# An antibody Fv against a PRC-barrel domain protein

Our starting design was an antibody Fv that sat against a PRC-barrel domain protein, mostly through its heavy-chain loops. Every structure and binding effect described here was predicted by computation rather than measured.

The target: MNAVEPVGLVRLDDTDLVLARSEDDVRGVTVTDSGGEEIGKVSSLFVDAEERRVRLVEVASGGLLGLGKEHRLIPVDAIVDVTEEKVVVGRTRDEIAEAPGYDPDLKEAQPPQYYDELYGYYGMSPFWSAGYRSPNYPFR

The starting design: VH: QVQLVQSGAEVKKPGASVKVSCKAFGYTFTDSMIHWVRQAPGQGLEWVGWIRAVSGGTNYAQKFQGRVTMTRDTSISTAYMELSRLRSDDTAVYYCARLSSDNPESTIWGQGTMVTVSS VL: DIQMTQSPSSVSASVGDRVTIACRASESISSFLNWYQQRPGKAPQLLIYAASSLESGVPSRFSGSGSGTDFTLTINSLQPEDFATYYCQQLQSFSWTFGGGTKLEIK

We number each chain sequentially and call the binder's residues heavy or light. Heavy M33, H35 and L99 surrounded target E84, with heavy H35 supplying a hydrogen bond, while light F94 lay across target T83 and E84. Heavy R52 hydrogen-bonded to the backbone of target E84, and heavy R98 formed a salt bridge with target E85. Alongside, heavy W50, R52 and V54 rested against target E23, V29 and G28, respectively.

## Light F to K at position 32

With F changed to K at light position 32, the Fv was predicted to be a superior binder. The phenylalanine had grazed target R140, whereas the lysine just reached target D81. A positive charge near that carboxylate plausibly helped, and we carried the change forward.

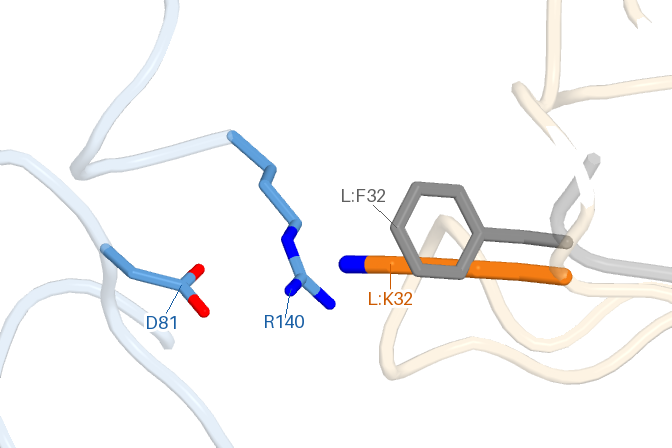
Light F to K at position 32, with the old side chain gray, the new one orange, and target D81 and R140 blue. In every panel, a dashed line is a polar contact in that particular model; some don't hold up in repeat predictions, and the text doesn't count them.

## Heavy S to R at position 32 and R to E at position 52

These changes sharply reduced predicted affinity, leaving no dependable pose. Heavy S32 had rested on target E85, and heavy R52 had held the backbone of target E84. Glutamate cannot donate that hydrogen bond and might repel this acidic loop, though the bulkier arginine could also have hurt. We kept neither.

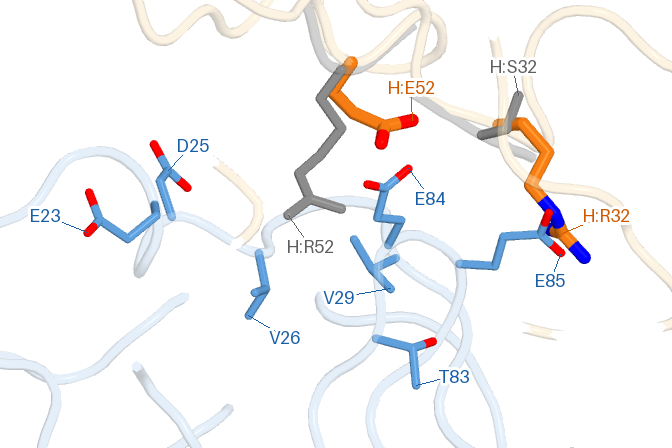
Heavy S to R at position 32 and R to E at position 52, overlaid on the earlier pose near target V29, E84 and E85.

## Heavy M to G at position 33 and V to S at position 54

Modelled engagement of the target waned badly with this pair, and the variant could not be placed reliably. The methionine had covered target E84 and the valine target G28, so lost packing was a reasonable suspect, particularly as glycine has no side chain.

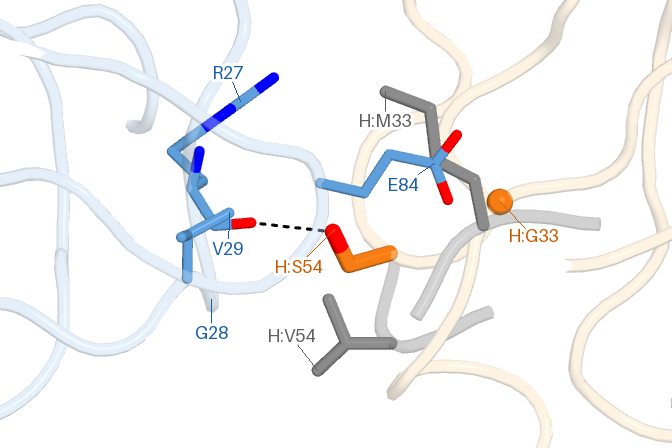
Heavy M to G at position 33 and V to S at position 54, near target G28 and E84.

## Light L to D at position 91

Introduced into the best design so far, this change produced a large predicted loss in binding and an uncertain pose. The leucine had made no consistent contact with the target, so contacts don't explain it. Perhaps the new charge disturbed the binder's own loops.

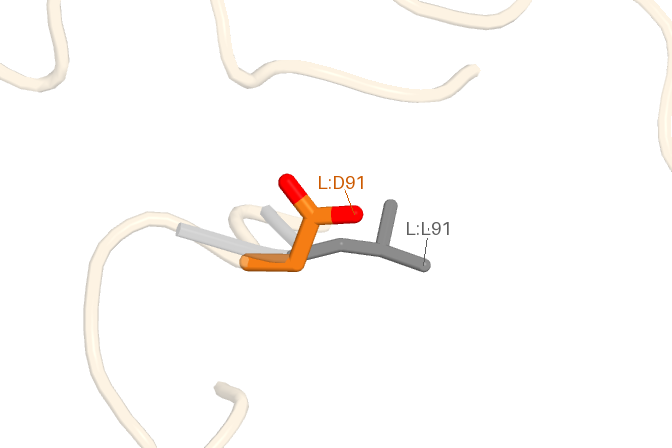
Light L to D at position 91, overlaid on the earlier pose, with no target residue close enough to draw.

## Heavy D to K at position 31 and S to N at position 55

With both installed, the Fv was computed to bind better. Heavy S55 had only brushed target R27, but asparagine's longer amide hydrogen-bonded to the backbone of target D25 and R27. Heavy position 31 still merely skirted target E84 and E85, now with the opposite charge to theirs. Either change could have helped, and both went forward.

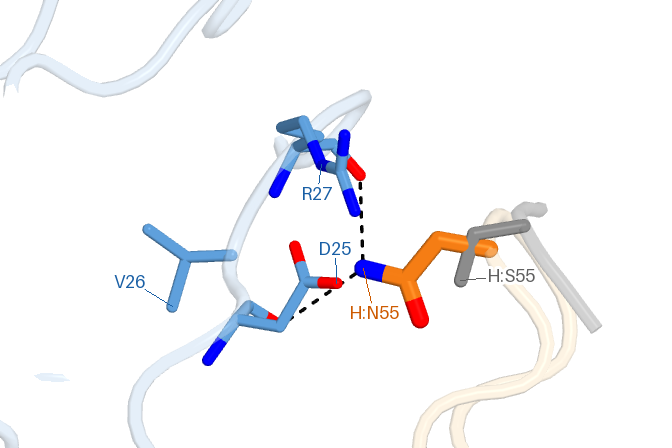
Heavy S to N at position 55, beside target D25, V26 and R27.

## Light F to S at position 94 and W to R at position 96

These changes enhanced predicted affinity. Light W96 had lacked a lasting target contact, whereas arginine formed a salt bridge with target E84. At light position 94, phenylalanine against target T83 and E84 gave way to serine against target F139. Heavy M33 and W50 also met target F139, and heavy N55 settled against target D25, although heavy L99 loosened from target E84.

We might infer that the smaller residue made room while the arginine answered the acid's charge. We kept both, without knowing their separate shares.

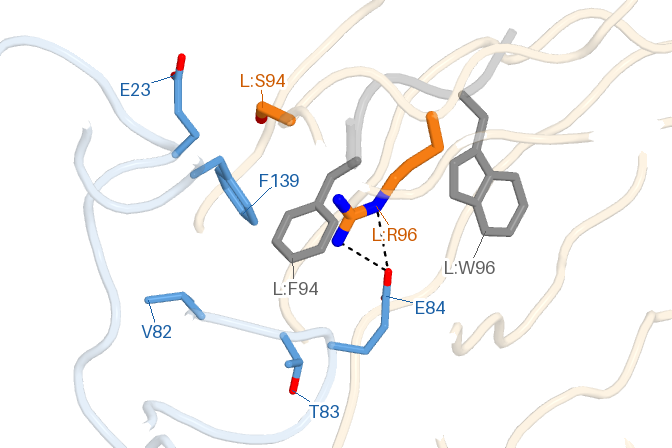
Light F to S at position 94 and W to R at position 96, near target T83, E84 and F139.

## Heavy K to N at position 31

Predicted engagement persisted essentially unchanged in this variant. The lysine had sat near the similarly charged target K41, while asparagine lightly brushed target E84 and E85. Removing that possible repulsion apparently mattered little, and the lysine stayed.

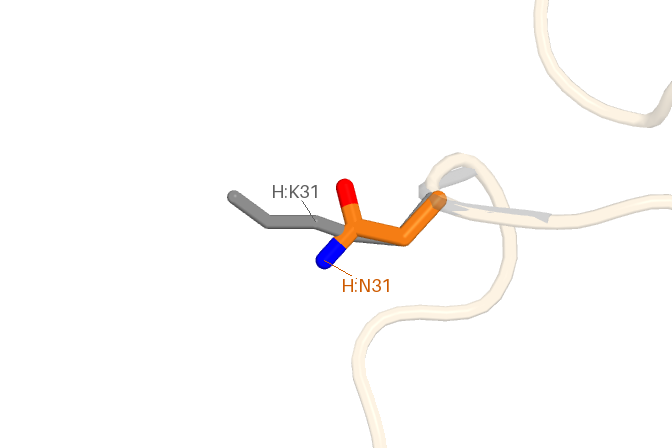
Heavy K to N at position 31, with no target residue near enough to show.

## Heavy M to G at position 33 and light S to A at position 94

In the best design so far, this pair produced a steep loss in computed binding. Glycine made a backbone hydrogen bond to target E84, but methionine's packing against target E84 and F139 was gone. Light position 94 shifted from target F139 to E23, and heavy W50 also lost target F139. New light-chain contacts with target Y137 did not compensate. Both variants carrying heavy G33 had now fared poorly, implicating it without isolating it.

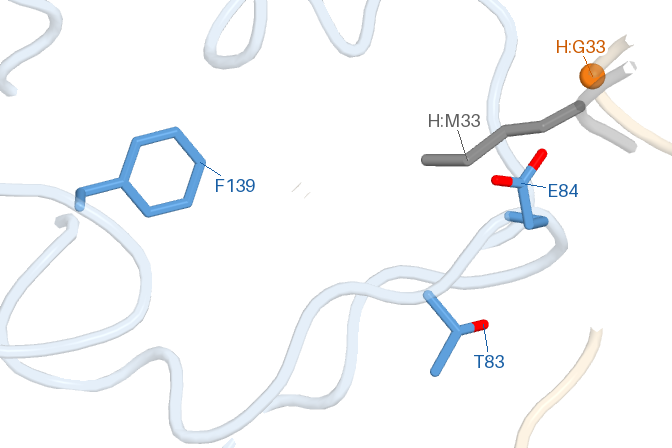
Heavy M to G at position 33, beside target T83, E84 and F139.

## Heavy V to Y at position 54 and light R to K at position 96

With these installed, the Fv was predicted to be a far inferior binder. Notice how little the contacts revealed: tyrosine kept valine's contact with target G28 and added target R27, and lysine preserved the salt bridge to target E84. Heavy M33 did lose target F139. The ring's bulk or the loss of arginine's broad hydrogen-bonding group could have been responsible.

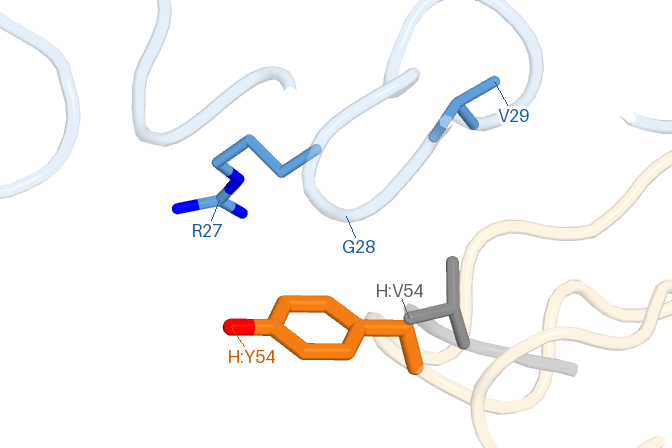
Heavy V to Y at position 54, beside target R27, G28 and V29.

## Heavy V to S at position 54 and light S to A at position 94

This pair was about neutral for predicted affinity and was not adopted. Heavy S54 stayed against target G28 and added a hydrogen bond to the backbone of target R27. Light A94 retained target F139, though heavy M33 lost it. Each change had earlier accompanied heavy G33, so their tolerance here strengthened the case against that glycine.

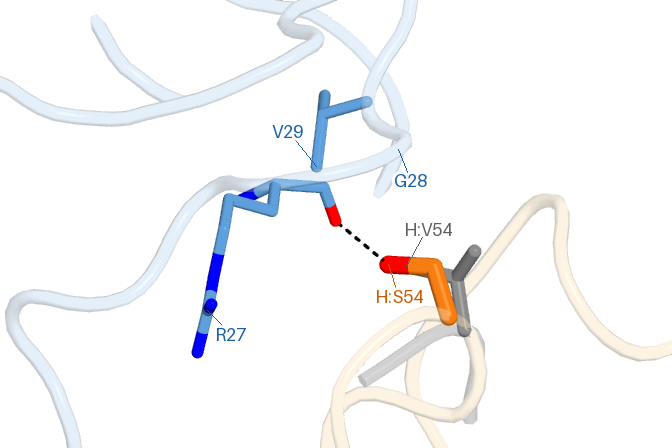
Heavy V to S at position 54, beside target R27, G28 and V29.

## Heavy G to I at position 57

Modelled engagement held roughly steady with this change. Glycine had scarcely reached target S22, while isoleucine lay against target S22 and D25. However, neighbouring heavy T58 lost its backbone hydrogen bonds with target S22 and E23. The trade seemed to cancel out, and we retained glycine.

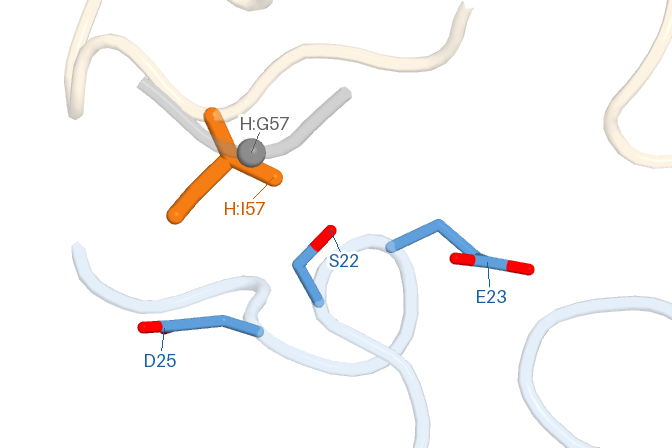
Heavy G to I at position 57, near target S22, E23 and D25.

## Heavy H to K at position 35 and N to W at position 55

Added to the best design so far, these produced a major predicted loss in binding, and no trustworthy pose emerged. The histidine had hydrogen-bonded to target E84, and the asparagine to the backbone of target D25 and R27. Lysine suits an acid in charge but may have lacked the geometry, while tryptophan is a bulky stand-in for an amide.

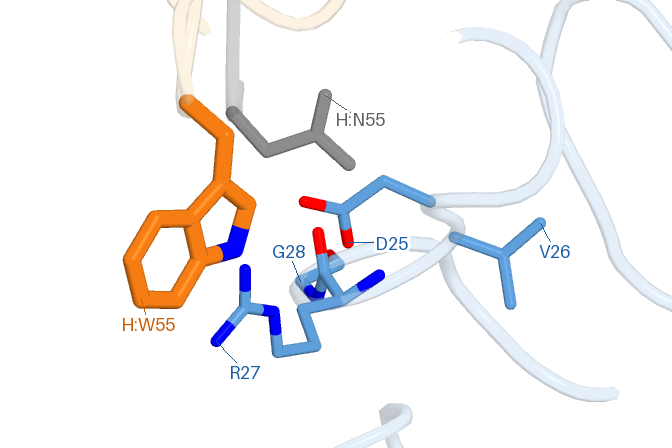
Heavy N to W at position 55, overlaid on the earlier pose near target D25 and R27.

## Heavy N to L at position 55

With this change alone, the Fv was computed to be a much poorer binder. Leucine leaned on target R27, but the hydrogen bonds to the backbone of target D25 and R27 vanished, as did the backbone bond between heavy T58 and target E23. Here was a clean comparison: leucine is close to asparagine in size, so the polar amide was probably what mattered.

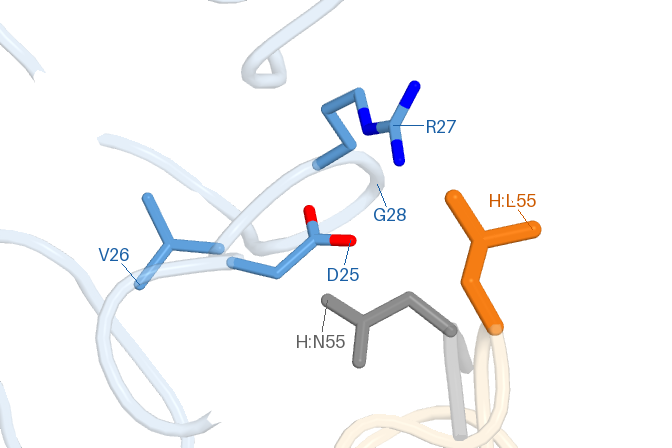
Heavy N to L at position 55, beside target D25 and R27.

## Heavy N to Y at position 55 and S to R at position 106

These changes greatly reduced expected affinity. Tyrosine, like leucine, rested on target R27 without asparagine's hydrogen bonds. Heavy S106 had hydrogen-bonded to target E85, whereas arginine lay against it without forming a salt bridge. Both positions had traded directional bonds for simple contact, a likely source of the loss.

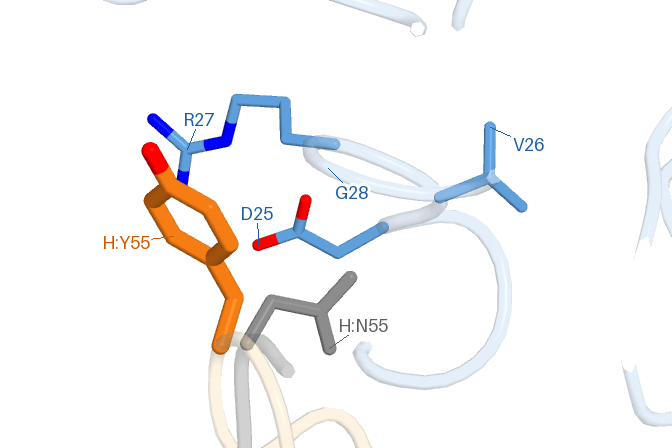
Heavy N to Y at position 55, beside target D25 and R27.

## Heavy R to K at position 52 and L to M at position 99

Predicted engagement fell away steeply in this variant, whose placement was unresolved. Heavy R52 had lain against target V29 and bonded to the backbone of target T83 and E84, while heavy L99 had hardly met target E84. Lysine kept the charge, suggesting that arginine's reach and shape mattered, though we cannot rule out the methionine.

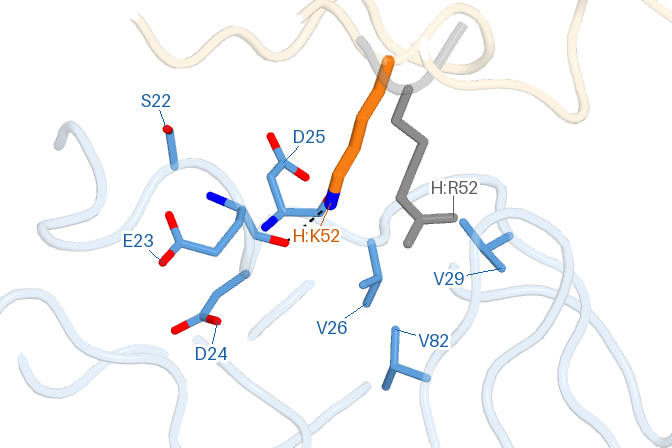
Heavy R to K at position 52, near target D25, V29 and V82.

## Heavy V to A at position 54

Introduced into the best design so far, this change made no net difference to computed binding. Alanine met target G28 just as valine had, and heavy S32 and N55 gained contact with target E85 and R27, respectively. Valine's branches seemed dispensable, but with nothing gained overall, it stayed.

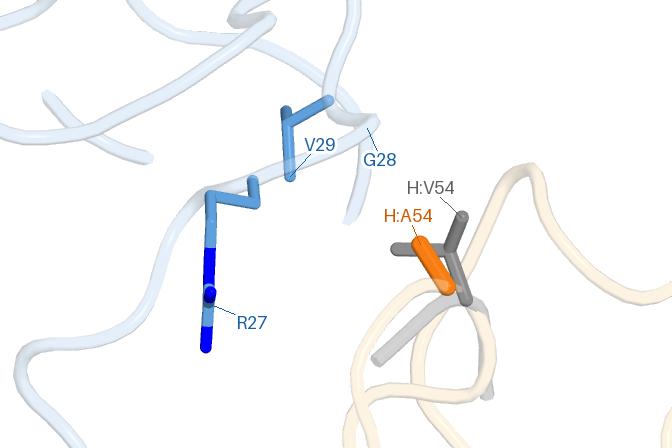
Heavy V to A at position 54, beside target R27, G28 and V29.

## Heavy R to W at position 52 and light S to R at position 94

With this pair installed, the Fv was predicted to be an inferior binder. Tryptophan spread over target V29, V82, E84 and E85, but lacked arginine's hydrogen bonds to the target backbone. Light R94 kept target F139, formed a salt bridge with target E23 and bonded to the backbone of target Y137, yet also approached the positive target R21. The lost bonds or that repulsion may have outweighed the added contacts.

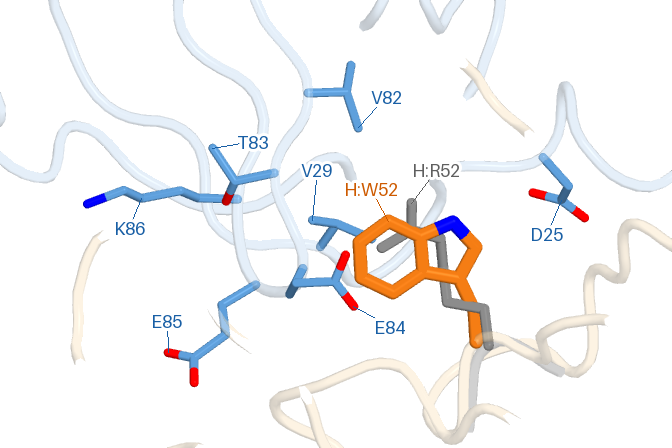
Heavy R to W at position 52, near target V29, V82, E84 and E85.

## The best design and what this target wants

The best design overall was predicted to bind far better than the start. In the heavy chain it carried D to K at position 31 and S to N at position 55. In the light chain it carried F to K at position 32, F to S at position 94 and W to R at position 96.

Its sequence: VH: QVQLVQSGAEVKKPGASVKVSCKAFGYTFTKSMIHWVRQAPGQGLEWVGWIRAVNGGTNYAQKFQGRVTMTRDTSISTAYMELSRLRSDDTAVYYCARLSSDNPESTIWGQGTMVTVSS VL: DIQMTQSPSSVSASVGDRVTIACRASESISSKLNWYQQRPGKAPQLLIYAASSLESGVPSRFSGSGSGTDFTLTINSLQPEDFATYYCQQLQSSSRTFGGGTKLEIK

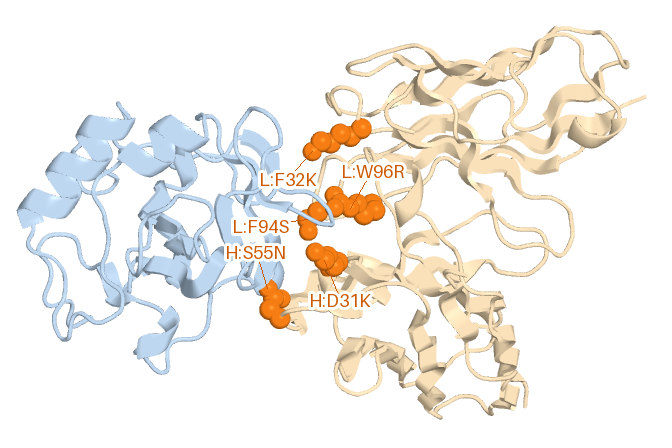
The final complex, with the target pale blue, the binder pale orange and side chains that differ from the start as orange spheres.

So what should we take away? The predictions favored positive or polar partners for the target's acids: light R96 and heavy H35 at target E84, heavy R98 and S106 at target E85, and light K32, which ended in a salt bridge with target D81. They also favored side chains that hydrogen-bonded to the target's backbone, most clearly heavy N55 and probably heavy R52. Around target F139, they favored heavy M33 and W50 beside a small residue at light position 94.

There was some freedom at heavy positions 31 and 57, and among small residues at heavy position 54. The predictions argued against aspartate at light position 91, hydrophobic or aromatic replacements for heavy N55 and, less directly, glycine at heavy position 33. On this surface, they tended to favor a well-placed hydrogen bond over extra bulk.